Q: The target is a bacterial Smr/MutS family protein: MSKGHLQIDARIDLHGRRVADAHQAVHDFLKRAHGEGACVVLIVTGKGGARPGTGSAFSDGEIGILRRQAPLWLADPRLRHVVAAFGEASPTHGGAGALYVRLRRR

The starting antibody Fv, numbered sequentially along each chain, is: VH: QVQLQQSGPELVKPGASVKISCKASGYTSTFIHMNWVKQRPGQGLEWIGRILLKNSYINYSEKFKGKATLTADKSSSTAYMHLSSLTSVDSAVYFCARDDPSNYGESGLAYWGQGTSVTVSS VL: DILLTQSPAILSVSPGERVSLSCRASQSVGEYLHWYQQRTNGSPRPLIKYASQLASGIPSRFSGSGSGTDFTLNINSVESEDIADYFCQQGRSPVVTFGAGTKLELK

Modelled complex:
């Protein structure tokens, strides 16, 4: 299927980031990728709850927060001219732990 | 495995120009920045700029605007840097280097070419 | 531009010593601070990514720490092959900058 060959132009991995840092990183990433002509991008948040206490610098709660908060960040009115649509990634690209974001044309 | 192969050494006279190439192999991503970095003998690293191979979107360091011109040929996965009006301060090794594709815009320079020596001699 | 200040400029050591190299940023770069090793006549080699992640193929005697503005590269027990220049690089700003480097040499 053509969607199994979806071209991801750019990606950002929020794994291991504090929520406030991740929020700013997503905002900057989207504006830069949009300005450089990307069409579809991937935001990796992690799934939350998968392996609490694994020695990571972040906890299960933080991963869960990133996964729940990222859609709200994408709906930010300051990003209306950048974000056209977003949704859960395919299992190949991280499933519930990642989001496809379709960017508006420049 | 990503590899970056640069063109060979250049020995040129003041006032001349030179064009250095950097060919990427093992490249499969759609958005790859090729960065250029200058290193004078015994000195540190200076970032010149980067070019996005897919669409030739470019960022320059302010210091190198007017000195360096970046281009790319996406069909051959080759980036080029043209240096104009060469003087002795342009004598250096010039590296190409590629971003880590897993974190767009925030990654380090994961892959480096072998460097191209440019010597400007009167 | 974000200025990166490395210290010391030159560090003379004997094999087996533990060393620490400093990199300070003029404004916060979060964890987007990278370290490179460059041997004489060689290309820079990725050493530490994102302040603390060991790059592929790098021995475990190397480690990095820090976030924000203050960063450290540690070599737990220096070996002769570690004689090189070490550079930090910030990846937060669209304009890339490097520190001036620390030269590690044998006594």
């Amino acid at each position: 299927m053509s969607k199994g060959h979806l071209q991801i132009d750019a990606r950002i991995d929020l794994h291991g980031r504090r929520v406030a840092d991740a929020h700013q990183a997503v905002h900057d990433f989207l504006k830069r990728a949009h300005g450089e002509g990307a069409c579809v991008v991937l935001i990796v948040t992690g799934k939350g709850g998968a392996r609490p206490g694994t020695g990571s610098a972040f906890s299960d709660g933080e991963i869960g927060i990133l996964r729940r908060q990222a859609p709200l960040w994408l709906a930010d009115p300051r990003l209306r001219h950048v974000v056209a649509a977003f949704g859960e990634a395919s299992p190949t690209h991280g499933g519930a732990g990642a989001l496809y974001v379709r960017l508006r044309r420049r | 495995q990503v590899q970056l192969q640069q063109s060979g050494p250049e020995l040129v006279k003041p006032g001349a120009s030179v064009k250095i190439s950097c060919k990427a192999s093992g490249y499969t991503s759609t958005f790859i920045h090729m960065n250029w970095v200058k290193q004078r003998p015994g000195q540190g690293l200076e970032w010149i700029g980067r070019i996005l191979l897919k669409n030739s979107y470019i960022n320059y360091s302010e210091k190198f605007k007017g000195k360096a011109t970046l281009t790319a040929d996406k069909s051959s996965s080759t980036a080029y840097m043209h240096l104009s009006s060469l003087t002795s301060v342009d004598s250096a090794v010039y590296f190409c280097a590629r971003d880590d594709p897993s974190n767009y815009g925030e990654s380090g320079l994961a892959y480096w070419g072998q460097g191209t020596s440019v010597t400007v001699s009167s | 531009d974000i200025l990166l200040t490395q210290s010391p400029a030159i560090l003379s050591v004997s094999p087996g010593e533990r060393v620490s190299l400093s990199c300070r940023a003029s404004q916060s770069v979060g964890e987007y601070l990278h370290w490179y090793q460059q041997r004489t006549n060689g290309s820079p080699r990725p050493l530490i990514k994102y302040a603390s992640q060991l790059a592929s193929g790098i021995p475990s005697r190397f480690s990095g720490s820090g976030s924000g503005t203050d960063f450290t590269l540690n070599i737990n027990s220096v070996e002769s092959e570690d004689i090189a220049d070490y550079f930090c690089q910030q990846g937060r700003s669209p304009v890339v900058t490097f520190g001036a480097g620390t030269k590690l040499e044998l006594k």

A: All structures and binding outcomes here are computed rather than measured.

Q: What happens with VH Ser102 to Asn and Glu106 to Gln, in CDR-H3?

A: This mutant is predicted to bind better and becomes the working design. Ser102 only grazes the target, whereas Asn102 makes a backbone hydrogen bond with its strand at Asp13. Gln106 hydrogen-bonds to target Arg17, replacing glutamate's salt bridge. Either replacement could be responsible.

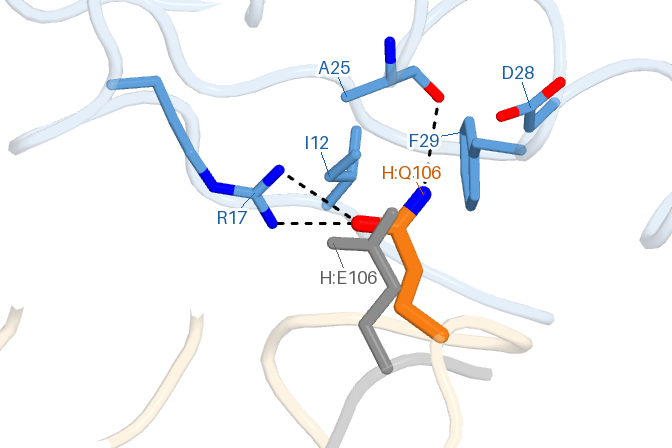
VH Glu106 to Gln near target Arg17 and Asp28, with the old side chain gray, the new one orange and target residues blue. The close-ups each come from a single predicted structure, whose polar contacts are dashed; some don't hold up in repeat predictions, and the text doesn't count them.

Q: And VH Asn102 to Gly with VL Arg92 to Glu?

A: The calculation disfavors them. The antibody shifts, and the backbone bond at VH 102 moves from target Asp13 to Arg11. In CDR-L3, Glu92 pairs with target Arg17 instead of Asp28, so the charge reversal may help displace the binder.

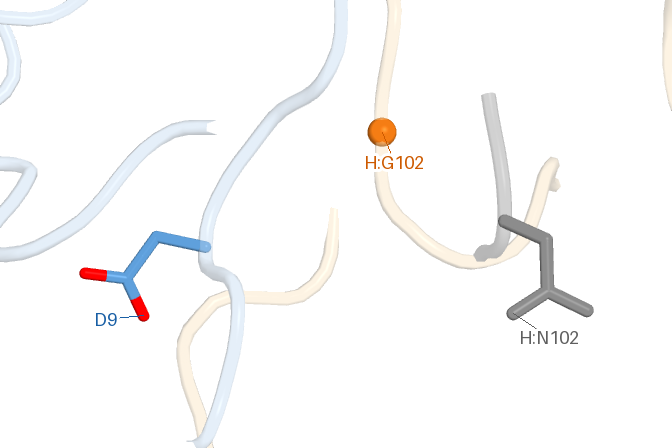
VH Asn102 to Gly near target Asp9, with the old binder laid onto the new pose.

Q: What about VH Asn102 to Glu, VH Gln106 to Glu and VL Arg92 to Tyr?

A: The mutant is far inferior by the score. No reliable pose emerges, so its contacts are unknown. It loses the arginine that pairs with target Asp28 and adds negative charge near an acidic patch, which may be unwelcome.

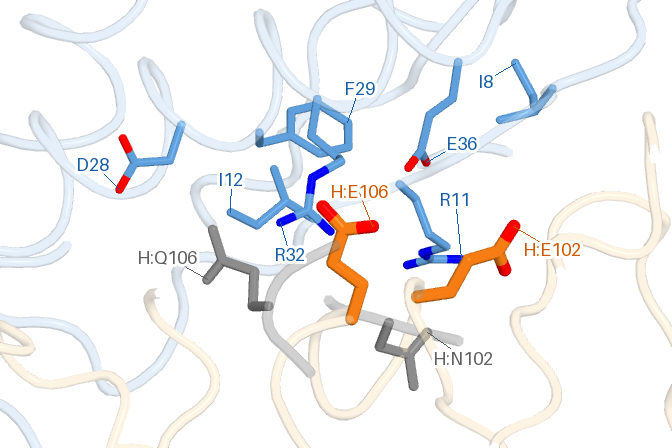
VH Asn102 to Glu and Gln106 to Glu, laid onto the earlier pose near target Arg11 and Asp28.

Q: How does VH His33 to Thr fare?

A: Predicted binding is about unchanged, and His33 stays. The shorter threonine loses this CDR-H1 position's hydrogen bond to target Glu36. New bonds from VH Thr30 and Phe31 to target Asp9 may compensate.

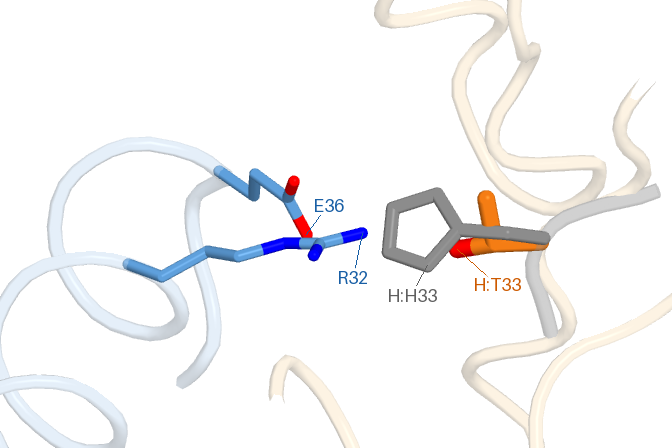
VH His33 to Thr near target Arg32 and Glu36.

Q: What does VH Gly105 to Arg do?

A: It is predicted to weaken binding. Glycine's backbone hydrogen-bonds to Arg32 on the target helix. Arginine loses that bond and lies against Arg32, where like charges probably repel.

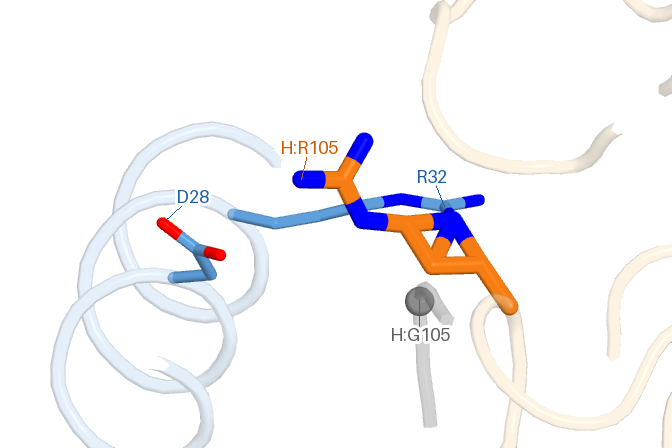
VH Gly105 to Arg near target Asp28 and Arg32.

Q: And VH Asn103 to Pro?

A: That is predicted to impair binding greatly. The hydrogen bond to target Arg17 disappears, as do those from VH Asn102 to target Asp13 and VH Tyr104 to target Glu36. Proline's rigid ring may distort the loop.

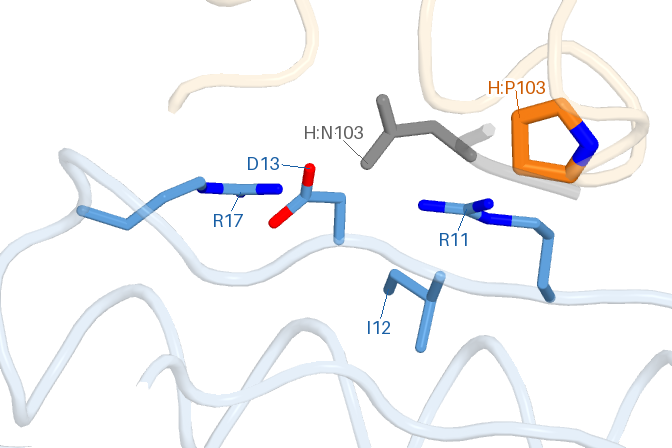
VH Asn103 to Pro near target Arg11, Asp13 and Arg17.

Q: What about VH Asn103 to Trp with Gln106 to Val?

A: The pair is disfavored by the calculation. Both amides hydrogen-bond to target Arg17, whereas tryptophan finds no lasting contact and valine only brushes target Arg32. Hydrophobic side chains seem poorly suited here, though their separate effects are unknown.

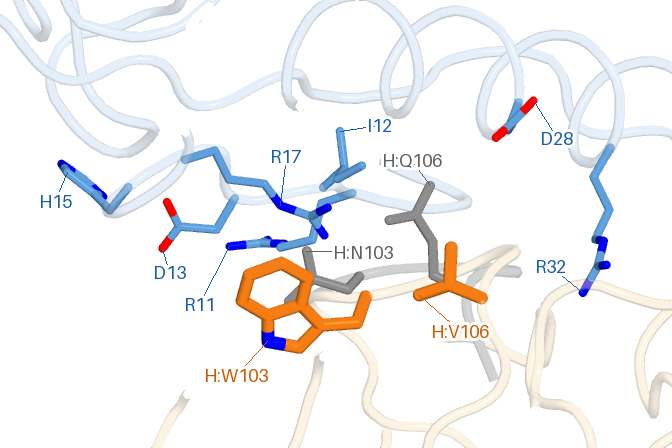
VH Asn103 to Trp and Gln106 to Val near target Arg17 and Arg32.

Q: How about VL Glu31 to Gln, Tyr50 to Pro and Arg92 to Tyr?

A: This mutant is predicted to bind much worse, and its placement is uncertain. It removes Glu31's salt bridge and Tyr50's packing, both with target Arg17, plus Arg92's salt bridge with target Asp28. No single replacement can be blamed.

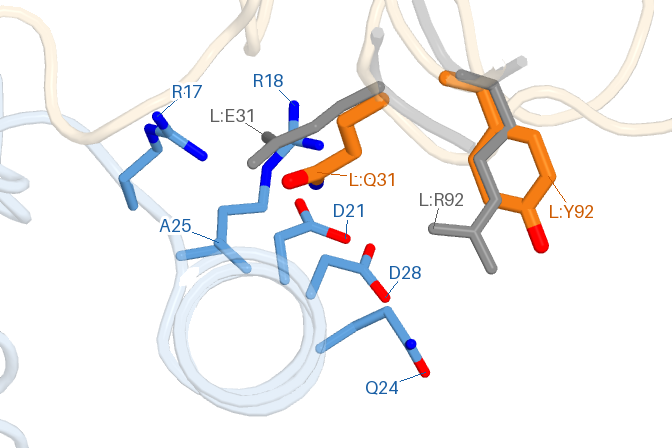
VL Glu31 to Gln and Arg92 to Tyr, laid onto the earlier pose near target Arg17, Asp21 and Asp28.

Q: What follows from VH Tyr104 to Ile?

A: It is inferior by the score. Tyrosine lies between strand and helix, against target Ala10, Phe29, Arg32 and Ala33, and hydrogen-bonds to Glu36. Isoleucine retains only the Ala10 contact and the backbone bond to target Arg11, apparently lacking the ring's reach and hydroxyl.

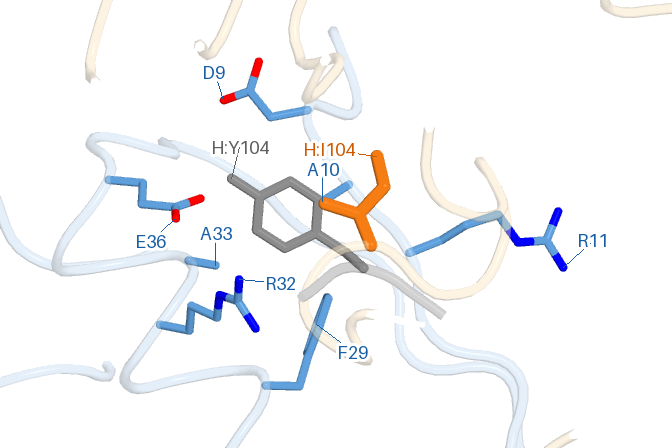
VH Tyr104 to Ile near target Ala10, Phe29 and Glu36.

Q: And VH Asn102 to Glu, VH Gln106 to Glu and VL Val96 to Pro?

A: Together they are predicted to weaken binding sharply. The glutamates form salt bridges with target Arg11 and Arg17, but VL contacts with target Asp21 and Asp28 are lost. VL 96 has no stable contact either way. Both mutants with this glutamate pair fare badly, suggesting that the added charge costs more than it earns.

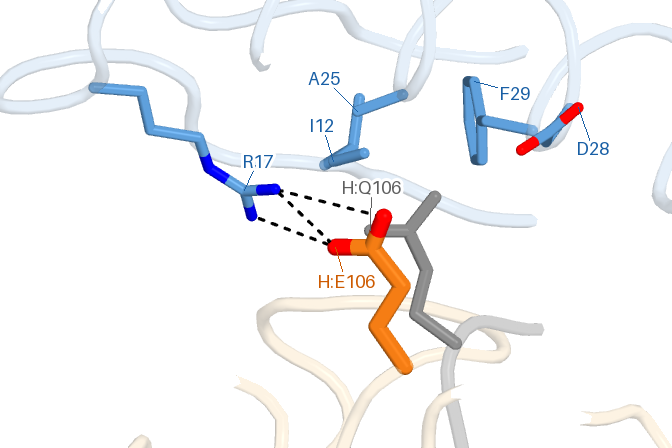
VH Gln106 to Glu near target Arg17 and Asp28.

Q: What does VL Glu31 to Ser do?

A: The calculation favors it, and it joins the working design. In CDR-L1, glutamate pairs with target Arg17 but also sits against the like-charged Asp21. Serine still touches Asp21, and relief from repulsion plausibly outweighs the lost salt bridge.

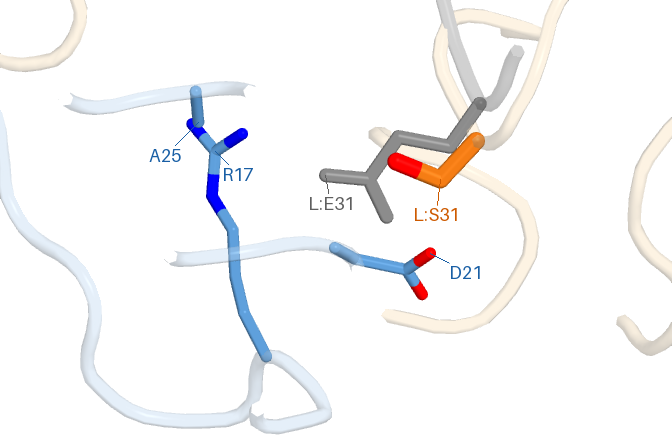
VL Glu31 to Ser near target Arg17 and Asp21.

Q: What about VH Ser107 to Tyr, VL Tyr32 to Asn and VL Pro94 to Asp?

A: The mutant is superior by the score, and all three carry forward. Two previously idle positions engage the target helix: Tyr107 rests against Arg32 and hydrogen-bonds to Glu36, while Asp94 forms a salt bridge with Arg32. Asn32 gives up tyrosine's bond to target Asp28, and VH Gln106 moves from target Arg17 to Ala25. The credit belongs to the combination.

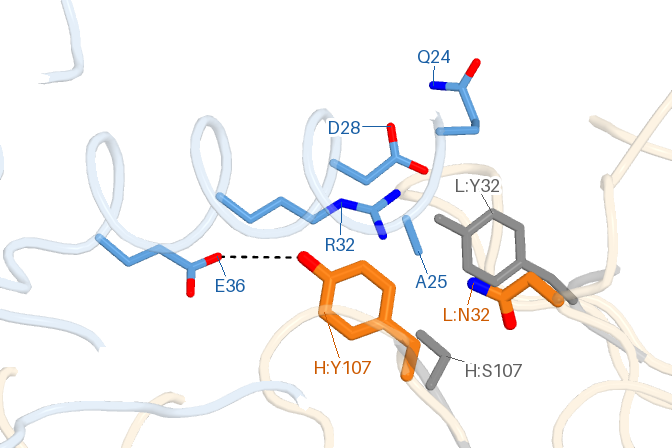
VH Ser107 to Tyr and VL Tyr32 to Asn near target Asp28, Arg32 and Glu36.

Q: And VH Tyr104 to Pro?

A: It is predicted to bind worse. Proline touches target Arg11 and Phe29 but loses the hydrogen bonds to Arg11 and Glu36. It has neither a backbone NH nor a hydroxyl and, like isoleucine, probably fills the space less well.

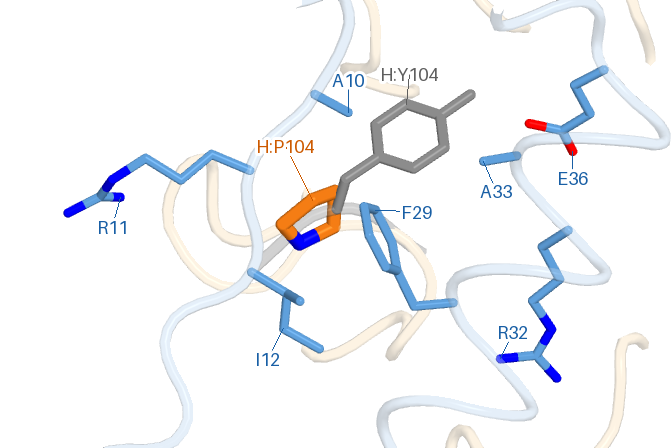
VH Tyr104 to Pro near target Arg11, Phe29 and Glu36.

Q: How do VH Ser29 to Tyr and Gly105 to Asp fare?

A: The calculation strongly disfavors them. Tyr29 gains contacts with target Ile8 and Arg11. Asp105 trades the backbone bond to target Arg32 for a salt bridge with Arg17, while VH Gln106 loses its hold on target Ile12 and Ala25. Placing a charge against hydrophobic target Ile12 and Phe29 may be costly.

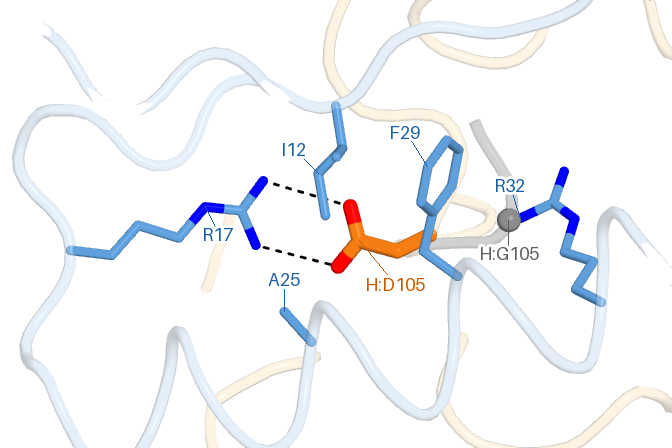
VH Gly105 to Asp near target Ile12, Arg17 and Phe29.

Q: What about VH Leu52 to Met with Gly105 to Ile?

A: They are predicted to impair binding severely. In CDR-H2, either residue merely skims target Glu36. Ile105 keeps the backbone bond and nestles against the target helix, but VH Gln106 loses target Ala25 and VH Tyr107 its bond to Glu36. Any side chain at 105 may unsettle the loop, though only arginine appears as a lone replacement.

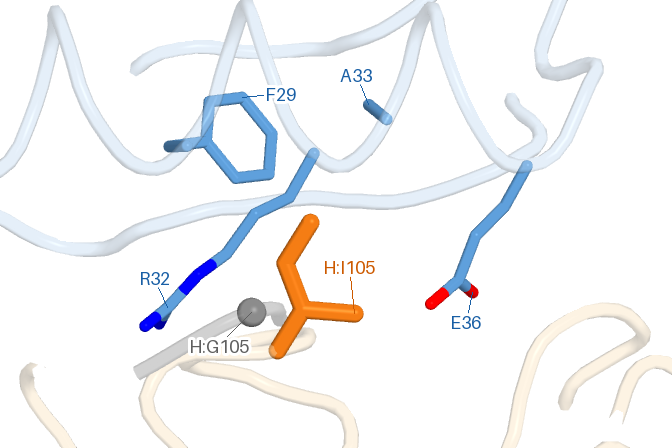
VH Gly105 to Ile near target Phe29, Arg32 and Ala33.

Q: Which design is best overall?

A: The working design with VH Asn102, Gln106 and Tyr107 and VL Ser31, Asn32 and Asp94 is predicted to bind far better than the start, with a confidently modelled interface: VH: QVQLQQSGPELVKPGASVKISCKASGYTSTFIHMNWVKQRPGQGLEWIGRILLKNSYINYSEKFKGKATLTADKSSSTAYMHLSSLTSVDSAVYFCARDDPNNYGQYGLAYWGQGTSVTVSS VL: DILLTQSPAILSVSPGERVSLSCRASQSVGSNLHWYQQRTNGSPRPLIKYASQLASGIPSRFSGSGSGTDFTLNINSVESEDIADYFCQQGRSDVVTFGAGTKLELK

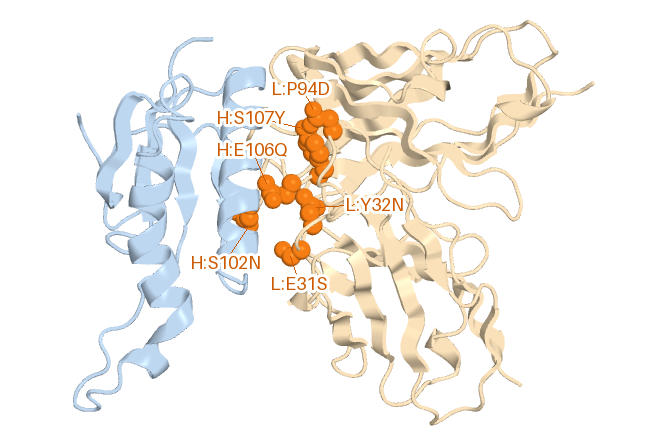
The final complex, with the target pale blue, the binder pale orange and side chains that differ from the start as orange spheres.

Q: What does this target want from a binder?

A: The predictions favor a CDR-H3 that spans the target's strand and helix. That means neutral amides at VH 102, 103 and 106, meeting target Asp13, Arg17 and Ala25, a tyrosine at VH 104 reaching Phe29 and Glu36, and glycine at VH 105. On the helix, they favor small, neutral VL Ser31 beside target Asp21 and, with evidence only from combined replacements, VL Arg92 facing Asp28 and VH Tyr107 and VL Asp94 around Arg32.

They disfavor proline at VH 103 or 104, side chains at VH 105, paired glutamates at VH 102 and 106, and like charges side by side. An extra salt bridge alone does not ensure better predicted binding.